# A minibinder for a schistosome GST C-terminal domain protein

The target is a GST C-terminal domain-containing protein from the Schistosomatidae, the blood flukes, and the sequence here may be one domain of it. The site is a largely helical surface with aromatic, aliphatic and charged side chains.

Target sequence: MSKLLLLTHPRQIILPCDEAATRSVICYLSRSRLPFHVDHILNADSCSPDHLLPVTILNGSIVTGYTSLCLRLSILKANKDVNLNGSKLISRSLRHSYLFWISDTLRNVMLYFTWFHESTYLNLTYERLKSSTPRLLTRFIAKRKRQQHLRFLESIGWDKMSTSDILKDMEALCVSIVELLGNGPFLFGRSTPGKVDALLYGHWTVFCEFSEYFISLKPVLDKYPAISDLIKRVAEICDQPLSCN

Starting minibinder, 93 residues: SEYAKNLSPEEKQAVEAVVKFLKYLKEKAEKYGLKEIQKILKKLKKAIDEEDIDRAVEVFRNAPFLEAMKGFAENVDSFKQNPFMIKELKAQL

The two are predicted to dock like this:
């Protein structure tokens, strides 16, 4: 039996990018009926090789990133709902392609607003870092963490993108999601939520909860009520996660 | 093309997804002068021009900062013997 431990920040200080990823993992594990425990610790990100949360400990090994965890669990055959028979290899390849592309885009949007967008950084990110670090070290710790994420965004050109460019990418993403949803009830015509459905749940619920920091996305998100309706369906099915001690 | 007429809907969607992704990357890399992505695309173009699809799959699999590339590695690997995939990749690159 696989043992899953998620390390993430306390709810009072968790940043939108980390909350979205954490909710995606929890939703996926809960839907897959996999036992897991969540520890909310201040230094969780220090355990992360890529500085992202949650840090998942699976059978003693560290896994970070939603897509990496999904693949690792598929190999272990721990998730009965996502194991596909071999006759569907091409369909799986298509679904994996979109899983990774959608995940990358959403991560980039979250990192952009959390760490690069000046107003959000100053009014949310820095304030939460200030509340969780010694006063004399806050500026140093915040600058170091910001630079780590900015170097990543620079490597993919997101530091050069205008807000208009980001909205264009987000709308293209929403169009793709609607196409993959089709008649539903879940993406790729699934009867139950899959890996992408859980990923979207984690991100859309954060867009709503932190809405004042994502206000520029609102015109795009409002154009696609089919996605909001999907999130409601995922929420209705997704059992409340239970920690196993 | 003639090859496209012989594909199942799923096979066509898988090839179109790879092409759509590479078009997106190429446009971003050109617009913003993204040297690391341009380097990855150059390696990929060389592999495809030489029809070394196994090397192309490895370029997809080993991209260090583009997790979407890893997701497309299985897609490309599944079609490595398909002339339509090779033709479409050559045209895009």
């Amino acid at each position: 039996m696989s043992k899953l431990l998620l390390l993430t920040h306390p709810r009072q200080i968790i940043l939108p990018c980390d909350e979205a990823a954490t909710r995606s993992v929890i939703c996926y594990l809960s839907r897959s009926r996999l036992p897991f425990h969540v520890d909310h610790i201040l230094n969780a990100d220090s355990c992360s090789p890529d500085h992202l949360l949650p840090v998942t400990i699976l059978n003693g090994s560290i896994v970070t990133g939603y897509t990496s965890l999904c693949l690792r669990l598929s190999i272990l055959k721990a998730n009965k709902d996502v194991n596909l028979n071999g006759s569907k290899l091409i369909s799986r390849s298509l679904r994996h392609s979109y899983l990774f592309w959608i995940s990358d885009t959403l991560r980039n949007v979250m990192l952009y607003f959390t760490w690069f967008h000046e107003s959000t950084y100053l009014n949310l990110t820095y304030e939460r870092l200030k509340s969780s670090t010694p006063r004399l070290l806050t500026r140093f710790i915040a600058k170091r963490k910001r630079q780590q994420h900015l170097r990543f965004l620079e490597s993919i050109g997101w530091d050069k993108m205008s807000t208009s460019d980001i909205l264009k990418d987000m709308e293209a993403l929403c169009v793709s999601i609607v196409e993959l949803l089709g008649n539903g009830p879940f993406l790729f015509g699934r009867s139950t939520p899959g890996k992408v459905d859980a990923l979207l749940y984690g991100h859309w619920t954060v867009f709503c909860e932190f809405s004042e920091y994502f206000i520029s996305l609102k015109p795009v998100l409002d154009k696609y009520p089919a996605i909001s309706d999907l999130i409601k369906r995922v929420a209705e099915i997704c059992d409340q996660p239970l920690s196993c001690n | 093309s003639e090859y496209a007429k012989n594909l199942s809907p799923e096979e066509k969607q898988a090839v179109e997804a790879v092409v759509k992704f590479l078009k997106y990357l190429k446009e971003k890399a050109e617009k913003y002068g993204l040297k690391e992505i341009q380097k990855i695309l150059k390696k990929l173009k060389k592999a495809i021009d030489e029809e070394d699809i196994d090397r192309a799959v490895e370029v997809f699999r080993n991209a260090p900062f583009l997790e979407a590339m890893k997701g497309f590695a299985e897609n490309v690997d599944s079609f490595k013997q398909n002339p339509f995939m090779i033709k479409e990749l050559k045209a895009q690159l």

Every structure and outcome here is computed, and none is measured.

## Helix 2 and the neighboring loops

What happens when binder Tyr32, in helix 2, goes to Phe? Predicted affinity rises sharply, and this candidate becomes the working design. Both rings rest against target Lys160 and Met161. Removing the hydroxyl costs a hydrogen bond to target Asp165, while a backbone hydrogen bond to Lys160 appears. Perhaps the hydroxyl does not repay the cost of shedding its water, though distant contacts shift too.

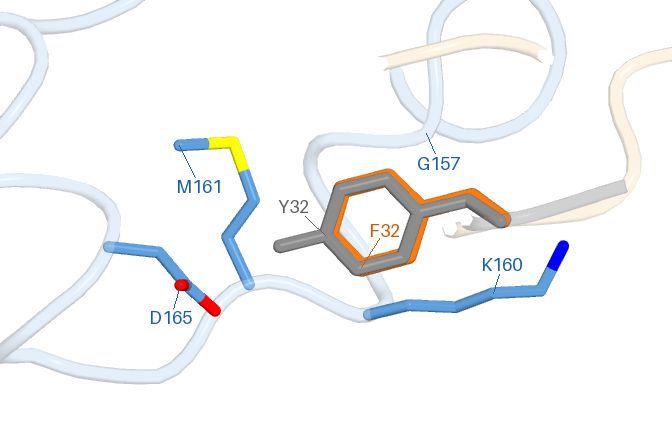
Binder Tyr32 to Phe beside target Lys160, Met161 and Asp165, with the old side chain gray, the new one orange and target residues blue. Each close-up shows one of several predicted models, with close polar atoms joined by dashes; the text follows the consensus of the predictions, so the two can differ.

What about binder Glu10 to Arg, Phe21 to Ser, Tyr24 to Val and Leu34 to Tyr? The candidate underperforms badly in silico, with no reliable placement on the target. It removes rings that cover target Trp101 and alters a loop residue lying against target Ile156, but the blame cannot be divided.

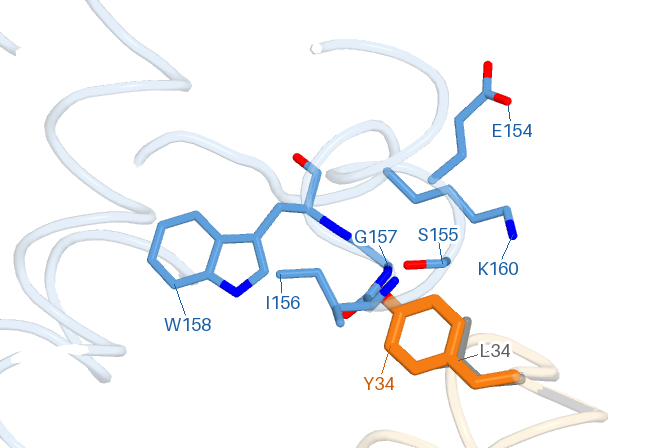
Binder Leu34 to Tyr, overlaid on the earlier pose, near target Ile156 and Gly157.

Does binder Leu66 to Ile, in the loop before helix 5, matter? It is computed to be unfavorable. Either side chain only grazes target Asp104 and Ile156, so the local contacts do not explain the result. Farther off, binder Gln81 loses its contacts with target Gly86 and Leu89.

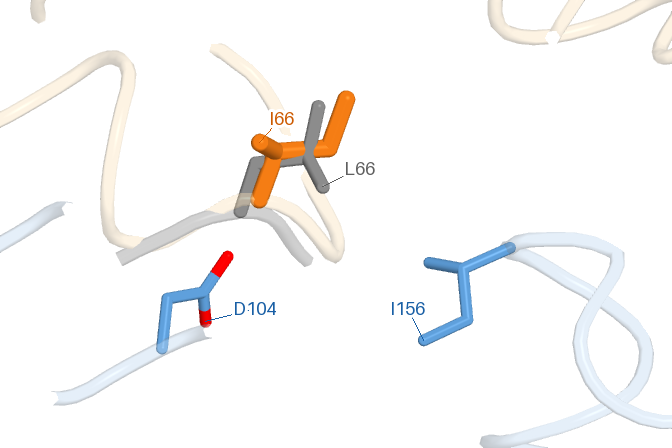
Binder Leu66 to Ile near target Asp104 and Ile156.

## Helix 5 and the surface around target Trp101

How does the binder fare with Lys28 to Gln, Glu67 to Leu, Glu74 to Asn and Asn75 to Glu? Predicted affinity falls steeply, and no dependable pose emerges. In the working design, Lys28 pairs with target Asp169, while Glu74 and Asn75 hydrogen-bond to target His96 and Ser97. Disturbing these polar pairings together is a plausible cause.

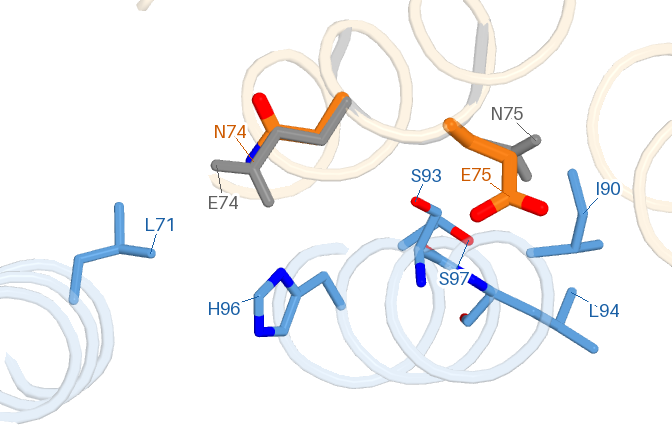
Binder Asn75 to Glu and Glu74 to Asn, overlaid on the earlier pose, near target Ser93, His96 and Ser97.

What follows from binder Phe32 to Tyr, Ile37 to Leu, Glu67 to Gln and Ala68 to Ser? The set is predicted to be very damaging. Positions 67 and 68 keep their backbone hydrogen bonds to target Asp104, and position 37 has no lasting contact. Restoring Tyr32 reverses the earlier gain and may explain part of the loss. This Tyr retains the backbone bond to target Lys160, so that bond alone is unlikely to explain the advantage of Phe.

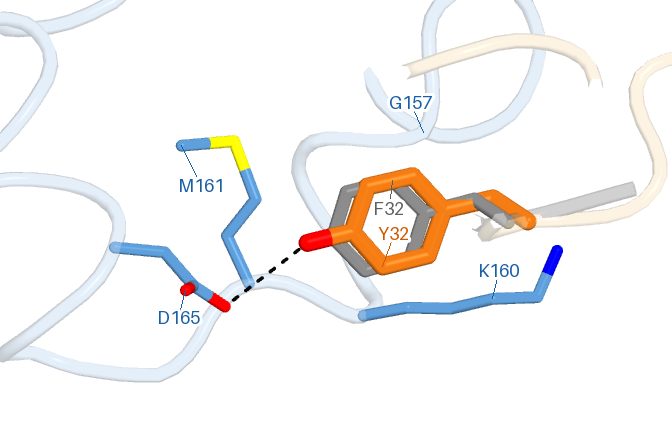
Binder Phe32 to Tyr beside target Lys160, Met161 and Asp165.

What does binder Phe21 to Thr do alone? Predicted affinity falls a long way. Phe21, in helix 2, lies against target Trp101, whereas Thr makes no persistent contact, and binder Ala17 also parts from target Tyr98. The broad indole of Trp101 apparently needs a large nonpolar partner here.

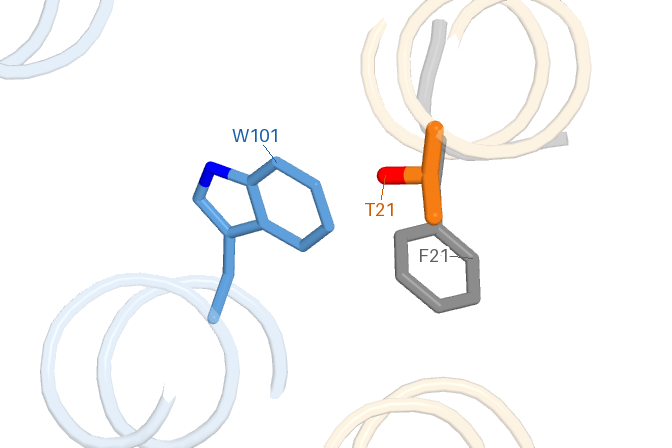
Binder Phe21 to Thr beside target Trp101.

## Helix 2 and target Asp165

Suppose binder Lys31 goes to Glu: what then? The substitution is computed to be strongly unfavorable, and the binder's placement becomes uncertain. Lys31 forms a salt bridge with target Asp165, and a carboxylate there would presumably turn attraction into repulsion.

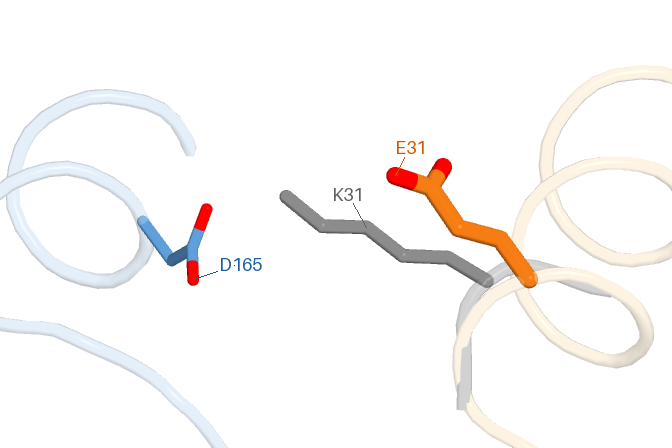
Binder Lys31 to Glu, overlaid on the earlier pose, near target Asp165.

And binder Lys31 to Tyr? This candidate also underperforms severely in silico, again without a trustworthy pose. Tyr is neutral, which suggests that losing the positive charge opposite target Asp165 is costly even without repulsion.

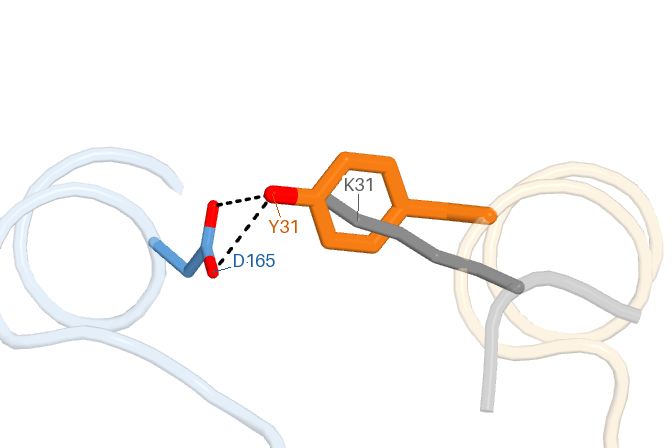
Binder Lys31 to Tyr with target Asp165.

## Across helices 2 and 5

What comes of binder Lys20 to Pro, Lys70 to Ser, Phe72 to Val and Gln81 to Val? The combination is predicted to be highly damaging, leaving no settled pose. Lys20 and Phe72 normally touch target Trp101, Lys70 meets target Phe100, and Gln81 hydrogen-bonds to the backbone of target Gly86. Proline may also disrupt helix 2, but no single cause is isolated.

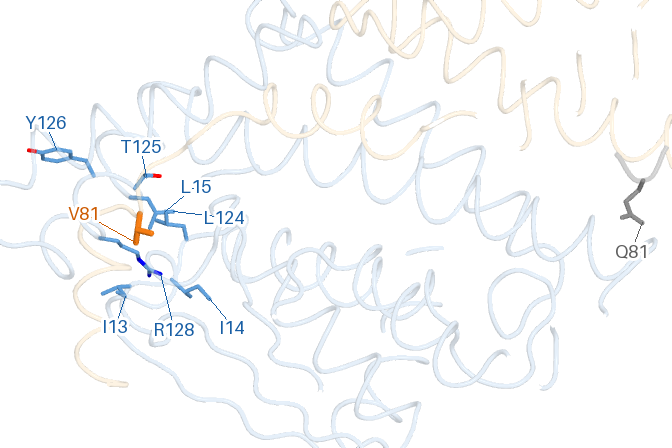
Binder Gln81 to Val, overlaid on the earlier pose, with target Ile13, Leu15 and Tyr126.

How about binder Lys20 to Ala, Lys31 to Gln, Phe32 to Thr and Lys70 to Arg? Predicted affinity falls sharply. Gln31 offers target Asp165 a hydrogen bond in place of the salt bridge, Thr32 loses target Lys160, and Arg70 leaves target Phe100, although Ala20 still touches target Trp101. Binder Tyr24 also lets go of target Asp169. Any of these losses could contribute.

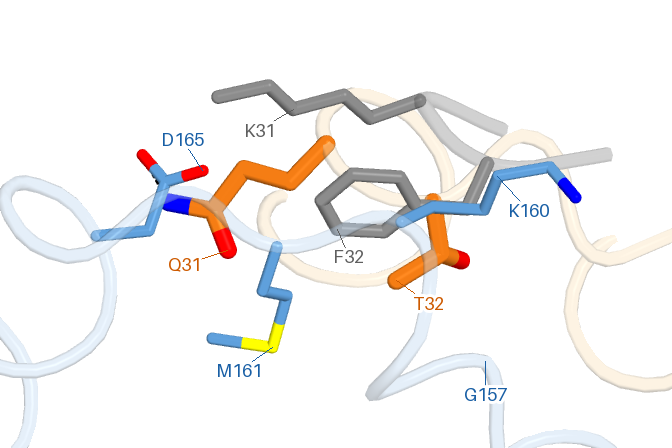
Binder Phe32 to Thr and Lys31 to Gln near target Lys160, Met161 and Asp165.

## The loop before helix 5 and outlying positions

What is the effect of binder Asn6 to Lys, Phe65 to Tyr, Met69 to Trp and Phe84 to Asn? The candidate outperforms the working design in silico and replaces it, carrying all four substitutions forward. Of these, only position 65 steadily touches the target. Tyr65 keeps target Ile156, exchanges Phe152 for Ser155, and gains a backbone hydrogen bond to target Arg107. Binder Leu66 now settles against target Asp104. The loop may sit better, but no one substitution can take the credit.

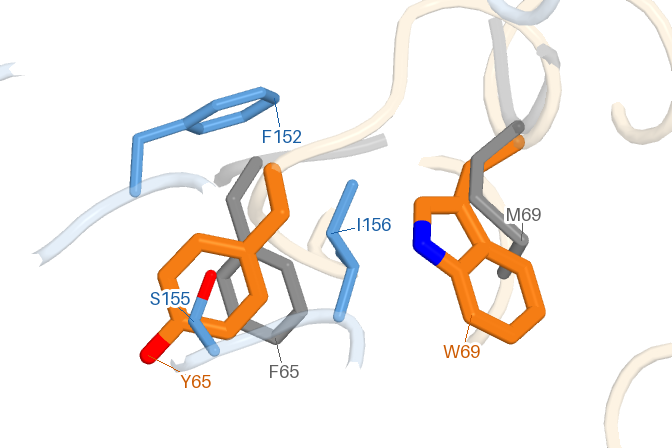
Binder Phe65 to Tyr and Met69 to Trp with target Phe152, Ser155 and Ile156.

What if binder Lys6, in helix 1, returns to Asn? Predicted affinity is essentially unchanged, and Lys6 stays. Neither residue holds a contact with the target, so the preceding gain probably lies among the other three substitutions.

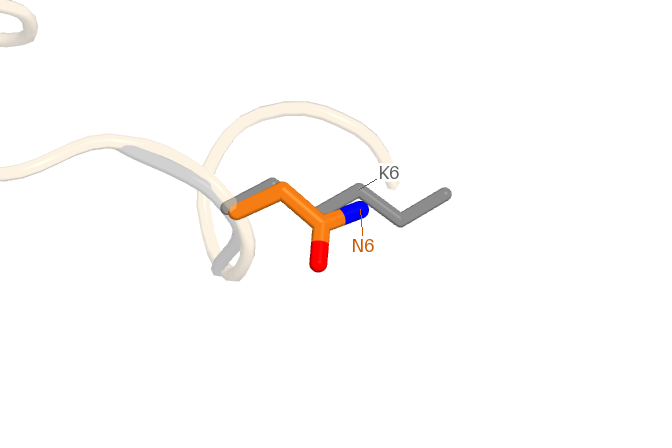
Binder Lys6 to Asn, with no target residue close enough to draw.

How does binder Tyr65 to Trp compare? It is predicted to be tolerated without clear benefit, so Tyr remains. Trp keeps the backbone bond to target Arg107 and lies against target Ser155 and Ile156. Either ring seems to serve.

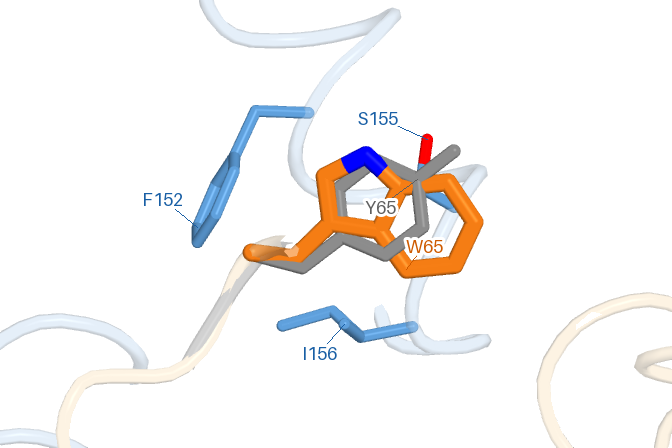
Binder Tyr65 to Trp near target Phe152, Ser155 and Ile156.

## The polar contacts of helices 2 and 5

What does binder Lys31 to Arg bring? Predicted affinity holds about level, and the working design keeps Lys. Arg preserves the salt bridge to target Asp165. Set beside Glu and Tyr, this points to positive charge as the feature that counts.

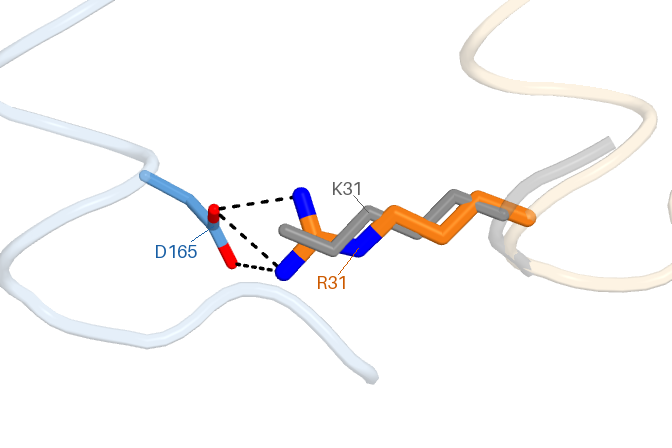
Binder Lys31 to Arg beside target Asp165.

Where do binder Lys20 to Tyr, Tyr24 to Asp, Lys31 to Asn and Gly71 to Asp lead? The set is computed to be very unfavorable. The binder adopts a different pose, with Tyr20 and Asp24 against target Asn43 and Asp71 paired with target Arg151. These new contacts apparently do not compensate for the old ones with target Trp101, Asp165 and Asp169.

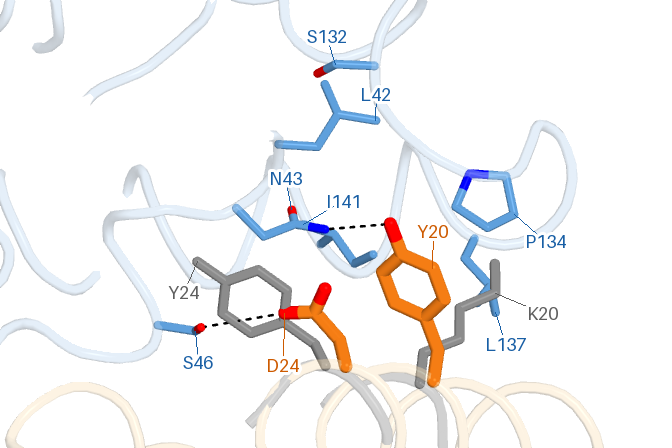
Binder Lys20 to Tyr and Tyr24 to Asp, with the old binder overlaid on the new pose, near target Asn43, Ser46 and Leu137.

What of binder Lys28 to Arg, Leu34 to Asn, Glu74 to Tyr and Gln81 to Asn? Predicted affinity falls. Arg28 keeps the salt bridge to target Asp169, but the other new side chains merely brush the surface. Position 34 loosens from target Ile156, position 74 loses its salt bridge to target Arg92 and hydrogen bond to His96, and position 81 no longer bonds to target Gly86. These losses are the likelier causes.

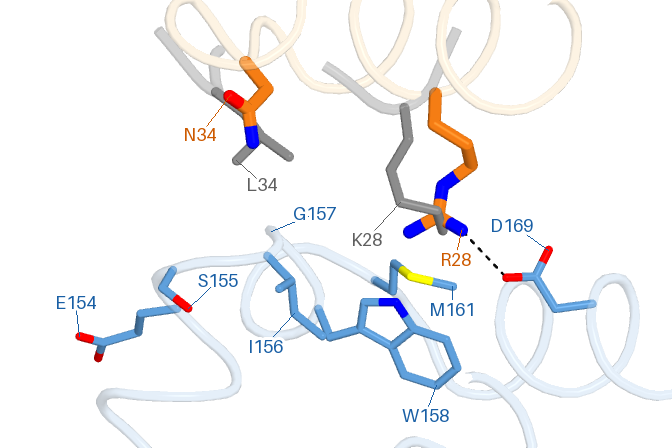
Binder Lys28 to Arg and Leu34 to Asn near target Ile156, Met161 and Asp169.

How does binder Glu67 to Tyr turn out? It is predicted to be tolerated, with no clear gain, and Glu stays. Both residues touch target Phe100 and bond through their backbone to target Asp104, which may be why the side chain can vary. Tyr adds contact with target Thr67 and a hydrogen bond to target Ser68, so extra contacts need not raise predicted affinity.

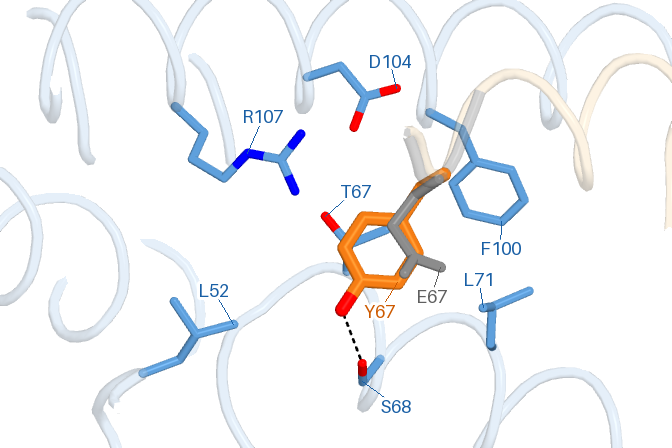
Binder Glu67 to Tyr near target Thr67, Ser68, Phe100 and Asp104.

## The whole interface

The best design carries Tyr32 to Phe, Asn6 to Lys, Phe65 to Tyr, Met69 to Trp and Phe84 to Asn. It far outperforms the starting design in silico, and its interface is predicted with confidence.

Final sequence: SEYAKKLSPEEKQAVEAVVKFLKYLKEKAEKFGLKEIQKILKKLKKAIDEEDIDRAVEVFRNAPYLEAWKGFAENVDSFKQNPNMIKELKAQL

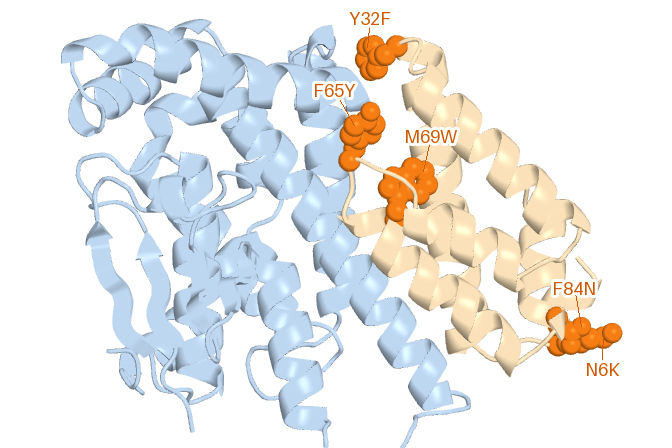
The final complex, with the target pale blue, the binder pale orange and side chains that differ from the start as orange spheres.

What, then, does this target want? On the evidence of single substitutions, the predictions favor a large nonpolar ring at binder position 21 against target Trp101, Lys or Arg at 31 opposite target Asp165, and Phe over Tyr at 32 against target Lys160 and Met161. They prefer Leu to Ile at binder position 66, and accept Tyr or Trp at 65 and Glu or Tyr at 67.

Less certainly, since these positions change only in groups, the predictions favor keeping binder Tyr24 and Phe72 around target Trp101, a positive residue at 28 facing target Asp169, and Leu34 against target Ile156, along with the polar contacts of binder Glu74, Asn75 and Gln81. They disfavor shrinking the rings around target Trp101 and neutralizing or reversing the charge that faces target Asp165.